# Side-chain chemistry at a minibinder interface with a SleB domain

A protein surface built largely from loops, with charged and nonpolar side chains close together, poses a problem of balance: a binder must cover the nonpolar groups while compensating any polar group it removes from water. The target here, a bacterial cell wall hydrolase SleB domain-containing protein, presents such a site to a helical minibinder of 65 residues. All structures and binding effects described are computed predictions, and none is measured.

Target sequence: MTSKQILKHFEDEADYERQVDILARTLYGEARGEPPEGAEAVASVIMNRVLRGRRRRNGYWWGETVEEVCQKPWQFSCWNEDDPNRDKIEKVGPGNPIFDRCLWVARRAVDRKLKDRTFGATHYHAMGIDPHWAFGREACALIGHHLFYNDVE

Starting binder sequence: LSPAEKRKIYLNAYAKGLKNAGRDLIDQINEIKEKGGTQEDIEKAIEETFEAAEELRKVLEELIY

Structure prediction before any mutation:
């Protein structure tokens, strides 16, 4: 390997680990109270948004990386400075059983080895919430306490 | 929900998932052409779409059977 190839390899590994970490912290903030399949579903939505961002021509742009999707303003409130969960997602680490599960899910999602039980959903909301974008649409999955939608433009 | 009601929901979700995959492929091919991509780039996009469709089918089978 050339010096340029060696440097790029280390940069890619660091980026991979950063995407896994950000996804795990997002799952901790969004789904730590959900059953395991609920965390997997939220991870799938995030990865579906990443895929849509990389493939889309005319779709809504969320970002092209896990970091961009998760930290896009107003998408996942746990990343907002004033959100009560911001401190929690920054302070949690390996050895916490719930976060360890989030890390496991996040790694499988980033590796593209996570089964998508939401059928390509890019949107979800908690049960008991009636967002305007869901009006007239049929949820494609109910997993944990969330309804998932794969037909939102 | 009854097994019959769940089956209807999952089949509908699967059908929508396949429709979305097809639309995304069309958009991806158009973008490849606009950006000066090659026929090989298009063939790879098609292969990836068929792989995604196979994964949707596997999930449907797990949920129905």
């Amino acid at each position: 390997m050339t010096s340029k190839q060696i440097l790029k390899h280390f940069e890619d590994e660091a980026d991979y680990e950063r995407q896994v970490d950000i996804l795990a912290r997002t799952l901790y903030g969004e789904a730590r109270g959900e059953p395991p399949e609920g965390a997997e579903a939220v991870a799938s939505v995030i990865m579906n948004r990443v895929l849509r961002g990389r493939r889309r021509r005319n779709g809504y742009w969320w970002g092209e990386t896990v970091e961009e999707v998760c930290q896009k303003p107003w998408q996942f409130s746990c990343w907002n400075e004033d959100d009560p969960n911001r401190d929690k997602i920054e302070k949690v680490g390996p050895g916490n059983p719930i976060f360890d599960r989030c890390l496991w899910v996040a790694r499988r999602a980033v590796d593209r080895k996570l089964k998508d039980r939401t059928f390509g959903a890019t949107h979800y909301h908690a049960m008991g919430i009636d967002p305007h974008w869901a009006f007239g649409r049929e949820a494609c999955a109910l997993i944990g306490h969330h309804l998932f939608y794969n037909d939102v433009e | 929900l009854s097994p019959a009601e769940k089956r209807k929901i999952y089949l509908n979700a699967y059908a929508k998932g396949l429709k979305n995959a097809g639309r995304d492929l069309i958009d991806q091919i158009n973008e490849i052409k606009e950006k000066g991509g090659t026929q090989e780039d298009i063939e790879k996009a098609i292969e990836e779409t068929f792989e995604a469709a196979e994964e949707l089918r596997k999930v449907l089978e797990e949920l129905i059977y």

Each trial makes one change to the incumbent, the best design so far, and is compared with it.

## The Phe119 patch and its polar surroundings

Leu56Ile, in binder helix 2, is predicted to weaken binding. Leucine rests against target Phe119, whereas the isoleucine variant cannot be placed reliably on the target. Both side chains are nonpolar and equal in size, so branching nearer the backbone may spoil the fit or the helix.

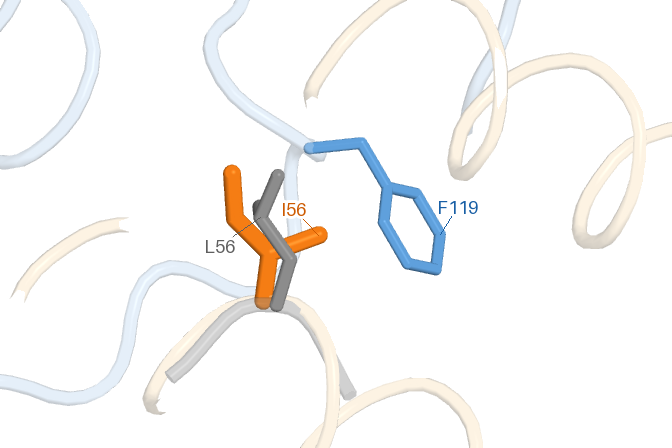
Leu56Ile beside target Phe119, with the old side chain in gray, the new one in orange and the target in blue. These views use one predicted model apiece and draw its polar contacts as dashes; some don't hold up in repeat predictions, and the text doesn't count them.

Arg23Leu, in helix 1, is inferior by the score. The arginine forms a salt bridge with target Glu153 but also lies near the like charge of target Arg52. With leucine, the binding arrangement is uncertain. Losing the bridge plausibly costs more than relieving the repulsion returns.

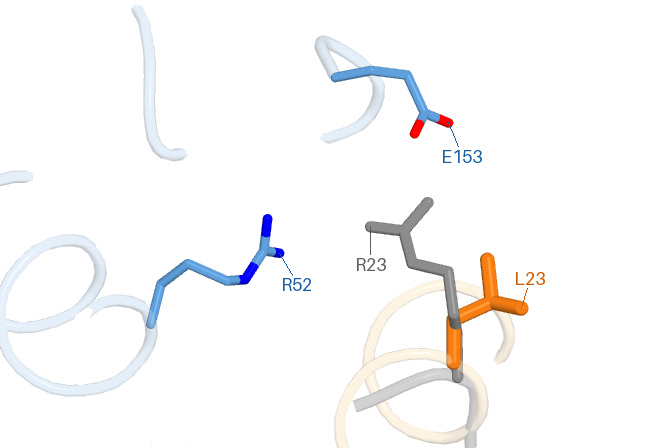
Arg23Leu overlaid on the earlier pose, with target Arg52 and Glu153.

The predicted effect of Asn20Ile, also in helix 1, is negative. Asparagine hydrogen-bonds to the backbone of target Asn150. An isoleucine side chain cannot make that bond, which may explain why the variant yields no dependable complex.

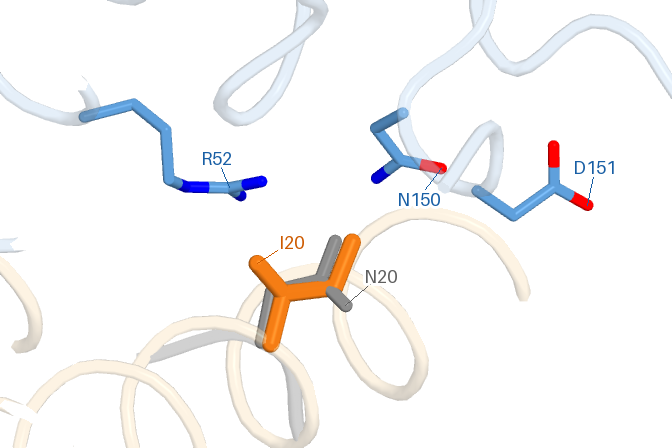
Asn20Ile overlaid on the earlier pose, with target Arg52, Asn150 and Asp151.

With Asp24Gln, a turn further along, the binder is predicted to bind more weakly. Aspartate only grazes target Arg52, and the variant's placement is unresolved, so direct contacts explain little. Longer-range attraction between acid and arginine may be what is lost.

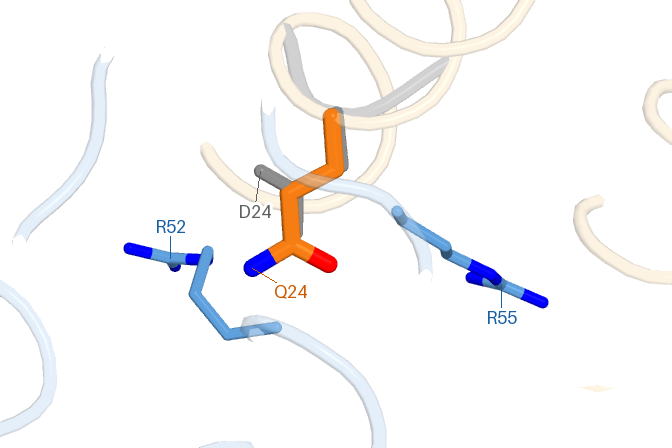
Asp24Gln overlaid on the earlier pose, with target Arg52 and Arg55.

Glu62Asp, in helix 2, is inferior by the score. Glutamate lies against target Lys115 and forms a salt bridge with it, while the aspartate variant has no well-defined bound position. Because the charge is preserved, the shorter reach or aspartate's poorer fit to a helix is the likely cause.

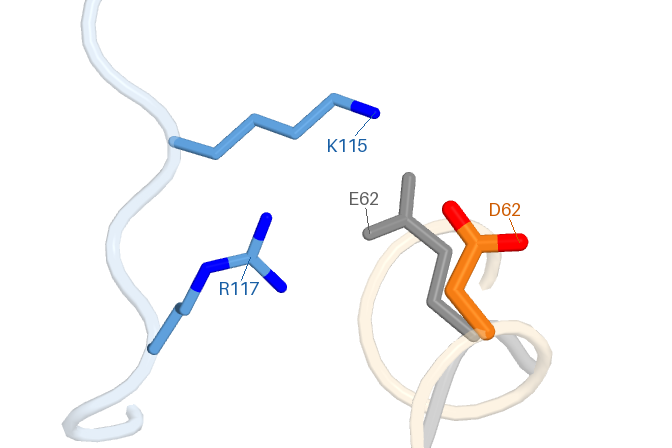
Glu62Asp overlaid on the earlier pose, with target Lys115 and Arg117.

Lys16Leu, in helix 1, is predicted to weaken binding. Lysine both leans on target Asp151 and pairs with its charge. The new contacts cannot be assigned, but leucine offers only hydrocarbon and presumably leaves that carboxylate without its partner.

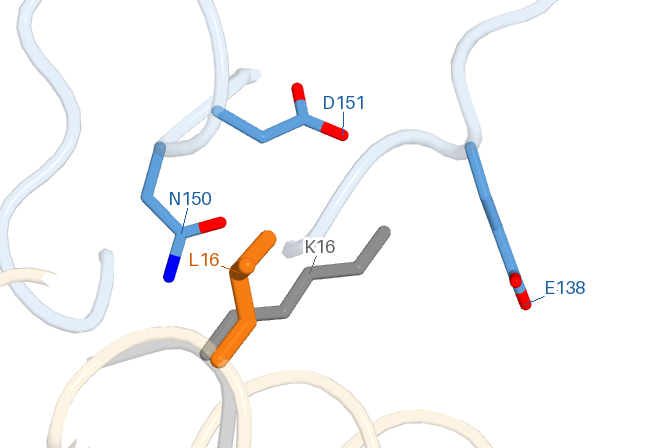
Lys16Leu overlaid on the earlier pose, with target Glu138, Asn150 and Asp151.

For Tyr14Ile, in the same helix, the predicted effect is negative. Tyrosine sits against target Phe119, and no trustworthy complex emerges with isoleucine. A broad aromatic side chain may cover the target ring better than a short, branched one.

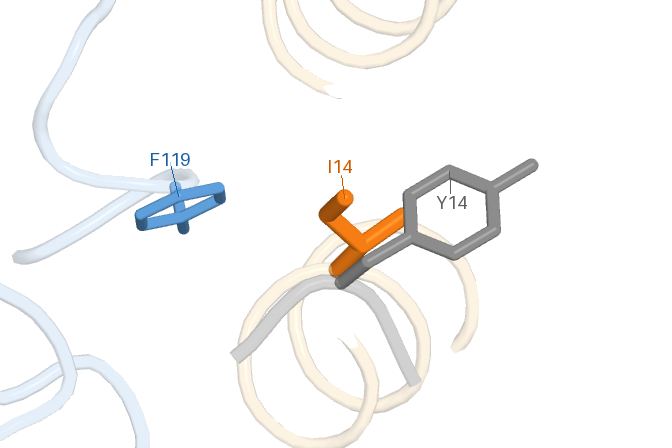
Tyr14Ile beside target Phe119.

The Glu62Lys variant is predicted to bind more weakly. It replaces the helix 2 salt-bridge partner of target Lys115 with a like charge, and its docking is uncertain. Taken with the aspartate result, this suggests that the position needs glutamate's length and negative charge together.

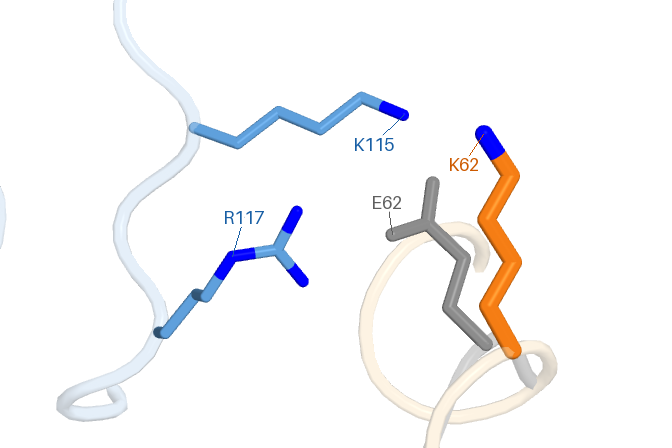
Glu62Lys overlaid on the earlier pose, with target Lys115 and Arg117.

Asn12Lys, in helix 1, is inferior by the score. Asparagine hydrogen-bonds to target Glu138. Lysine could in principle pair with that acid, but no reliable structure supports such a pairing. The geometry of the short amide may matter more here than complementary charge.

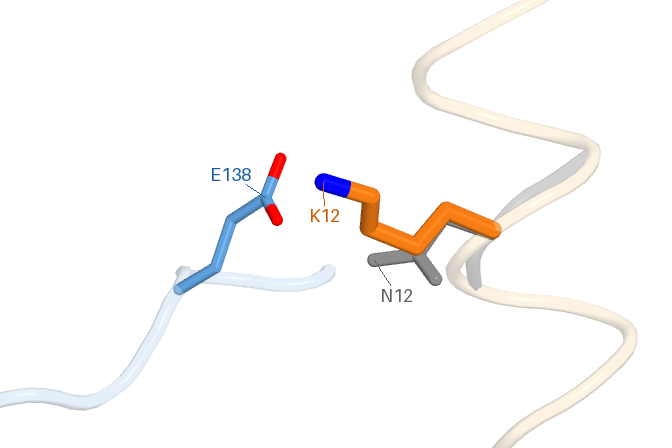
Asn12Lys overlaid on the earlier pose, with target Glu138.

Gly17Leu is predicted to weaken binding. This helix 1 glycine lightly brushes target Phe119 and Asn150, and the leucine variant finds no convincing fit. The helix probably approaches the target too closely here to admit a bulky side chain.

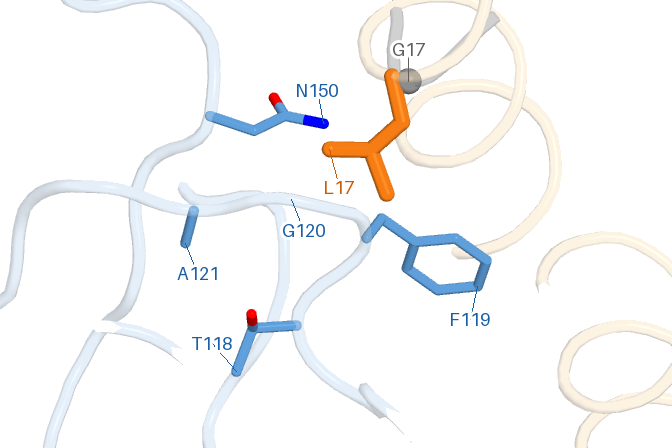
Gly17Leu overlaid on the earlier pose, with target Thr118, Phe119, Gly120, Ala121 and Asn150.

## The arginine cluster and the periphery

Asp24Ser has a negative predicted effect. The aspartate's marginal contact with target Arg52 gives way to a poorly determined complex. Neither a larger nor a smaller neutral residue matches aspartate, which points to charge as the useful property. The starting design remains the incumbent.

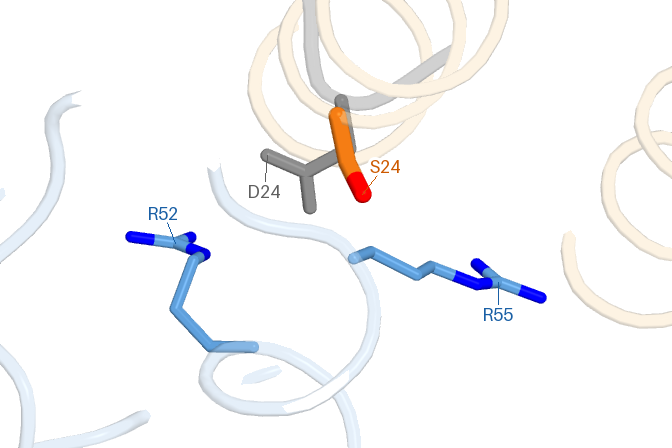
Asp24Ser overlaid on the earlier pose, with target Arg52 and Arg55.

Gln28Glu, in helix 1, is predicted to strengthen binding greatly. Glutamine already lies along target Arg55, and glutamate keeps that contact while adding a salt bridge. The two side chains have nearly the same shape, so the gain most likely comes from charge. This variant becomes the incumbent.

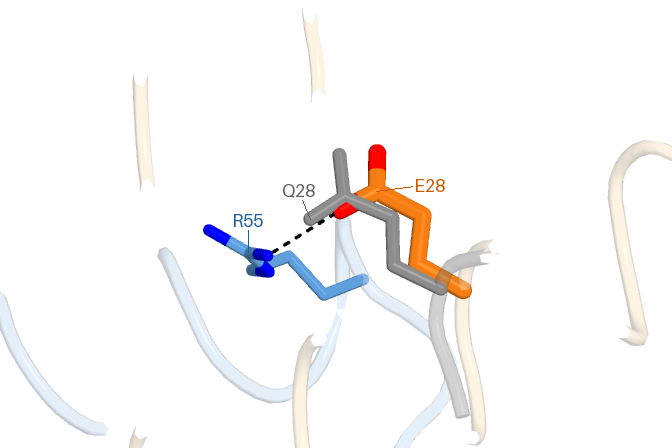
Gln28Glu beside target Arg55.

Lys44Glu, in helix 2, leaves predicted binding about the same. Neither residue keeps a consistent contact with the target, suggesting that added negative charge does little without a partner. The change is not carried forward.

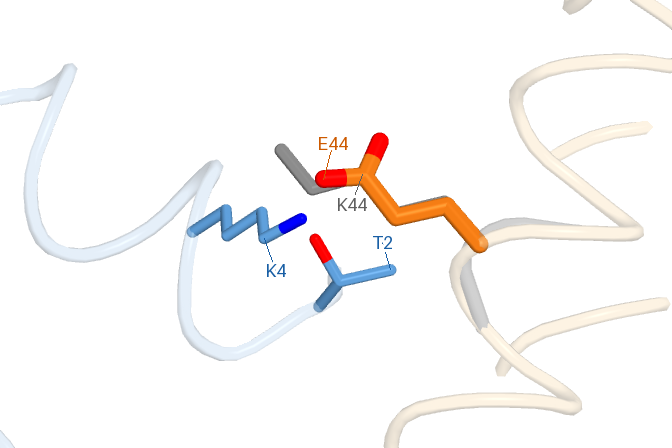
Lys44Glu with target Thr2 and Lys4, the old binder overlaid on the new pose.

Asp27Lys, in helix 1, is far inferior by the score. In the incumbent, aspartate rests against target Arg57, whereas the lysine variant cannot be positioned with any certainty. A positive charge facing this run of arginines is probably repelled. The binder keeps Asp27.

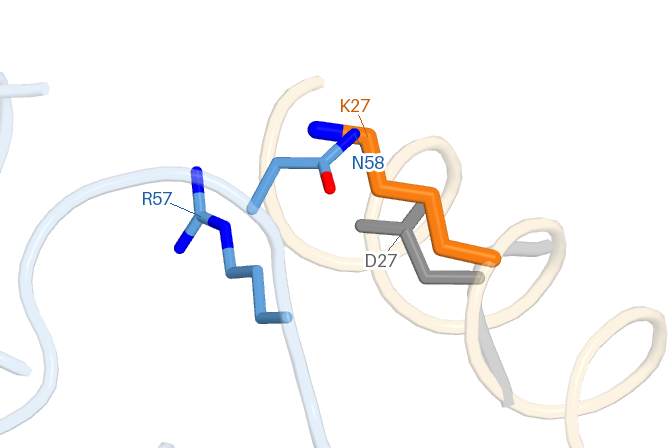
Asp27Lys overlaid on the earlier pose, with target Arg57 and Asn58.

## The loops around Lys115 and Arg57

With Lys58Glu, in helix 2, the binder is predicted to bind more tightly. Lysine has no persistent target contact, and glutamate just reaches target Lys115. So light a touch explains little, although exchanging repulsion for attraction near that lysine could help. The change joins Gln28Glu in the incumbent.

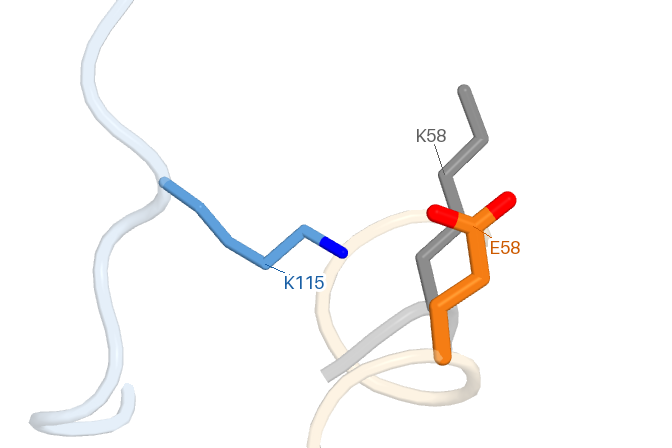
Lys58Glu beside target Lys115.

The predicted effect of Val59Phe, at the next position, is strongly negative. Valine nestles among target Lys115, Arg117 and Phe119, and with phenylalanine no credible bound arrangement remains. The ring is probably too large for the space, and valine stays.

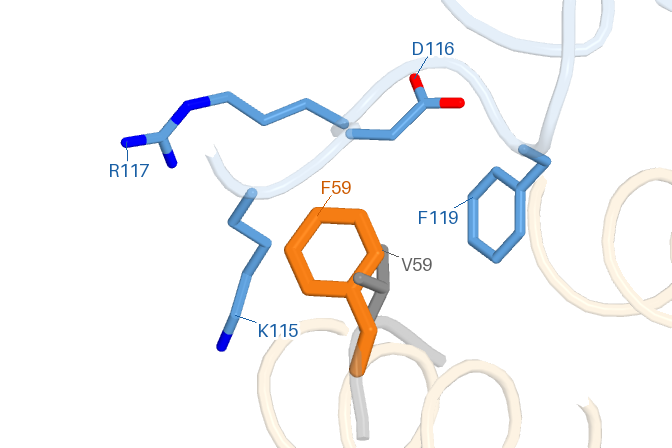
Val59Phe with target Lys115, Asp116, Arg117 and Phe119.

Glu31Asn, in helix 1, is superior by the score. Glutamate only skims target Arg55, while asparagine hydrogen-bonds to the backbone of target Arg54 and lies against target Arg57. Packing is also gained elsewhere, by binder Asp27, Glu28 and Glu55 against target Arg56, Arg55 and Asp116, respectively. A well-placed amide appears to be worth more here than a loosely engaged charge, perhaps because it lets the binder sit closer. The change is carried forward.

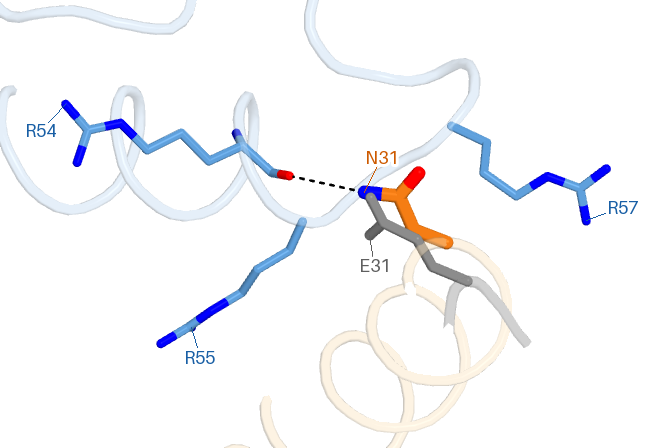
Glu31Asn with target Arg54, Arg55 and Arg57.

Leu60Phe, in helix 2, is about level with the incumbent by the score. Leucine makes glancing contact with target Phe119, and phenylalanine settles against it more fully. The added contact brings no clear predicted benefit, for reasons the contacts do not reveal, and leucine is retained.

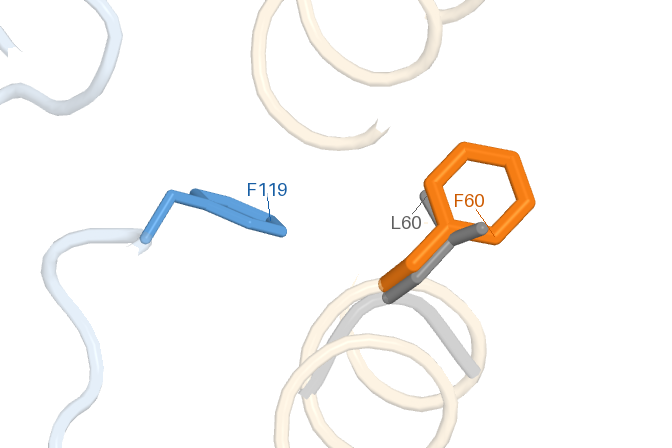
Leu60Phe beside target Phe119.

## The whole interface

The best design overall carries Gln28Glu, Glu31Asn and Lys58Glu. It is far superior to the starting design by the score, and its interface is predicted with confidence.

Final binder sequence: LSPAEKRKIYLNAYAKGLKNAGRDLIDEINNIKEKGGTQEDIEKAIEETFEAAEELREVLEELIY

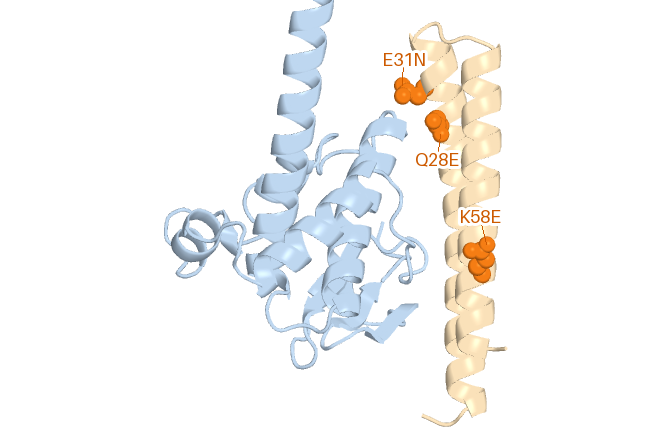
The final complex, with the target in pale blue, the binder in pale orange and the side chains that differ from the start as orange spheres.

The predictions favor a closely fitted nonpolar cover for target Phe119, supplied by binder Ala13, Tyr14, Leu56, Val59 and Leu63. Among the residues compared, they prefer an aromatic ring at binder position 14, leucine at 56, a compact side chain at 59 and glycine at nearby 17.

Beyond this patch, they favor acids that can reach the target's basic residues. In the final model, binder Asp24, Asp27, Glu28 and Glu34 form salt bridges across target Arg52, Arg55, Arg56 and Arg57. Binder Glu58 and Glu62 pair with target Lys115, and Glu62 also reaches target Arg117. Negative charge is not preferred everywhere, however. Binder Lys16 serves target Asp151, and asparagine suits binder positions 12, 20 and 31, where it hydrogen-bonds to target Glu138 or to the target backbone. Arginine is preferred to leucine at binder position 23 in the starting design, although its salt bridge is absent from the final model.

The changes to avoid, by these predictions, are positive charge at binder positions 12, 27 and 62, a shortened acid at 62, a neutral residue at 24, added bulk at 17 or 59, and hydrocarbon in place of the polar groups at 16, 20 and 23.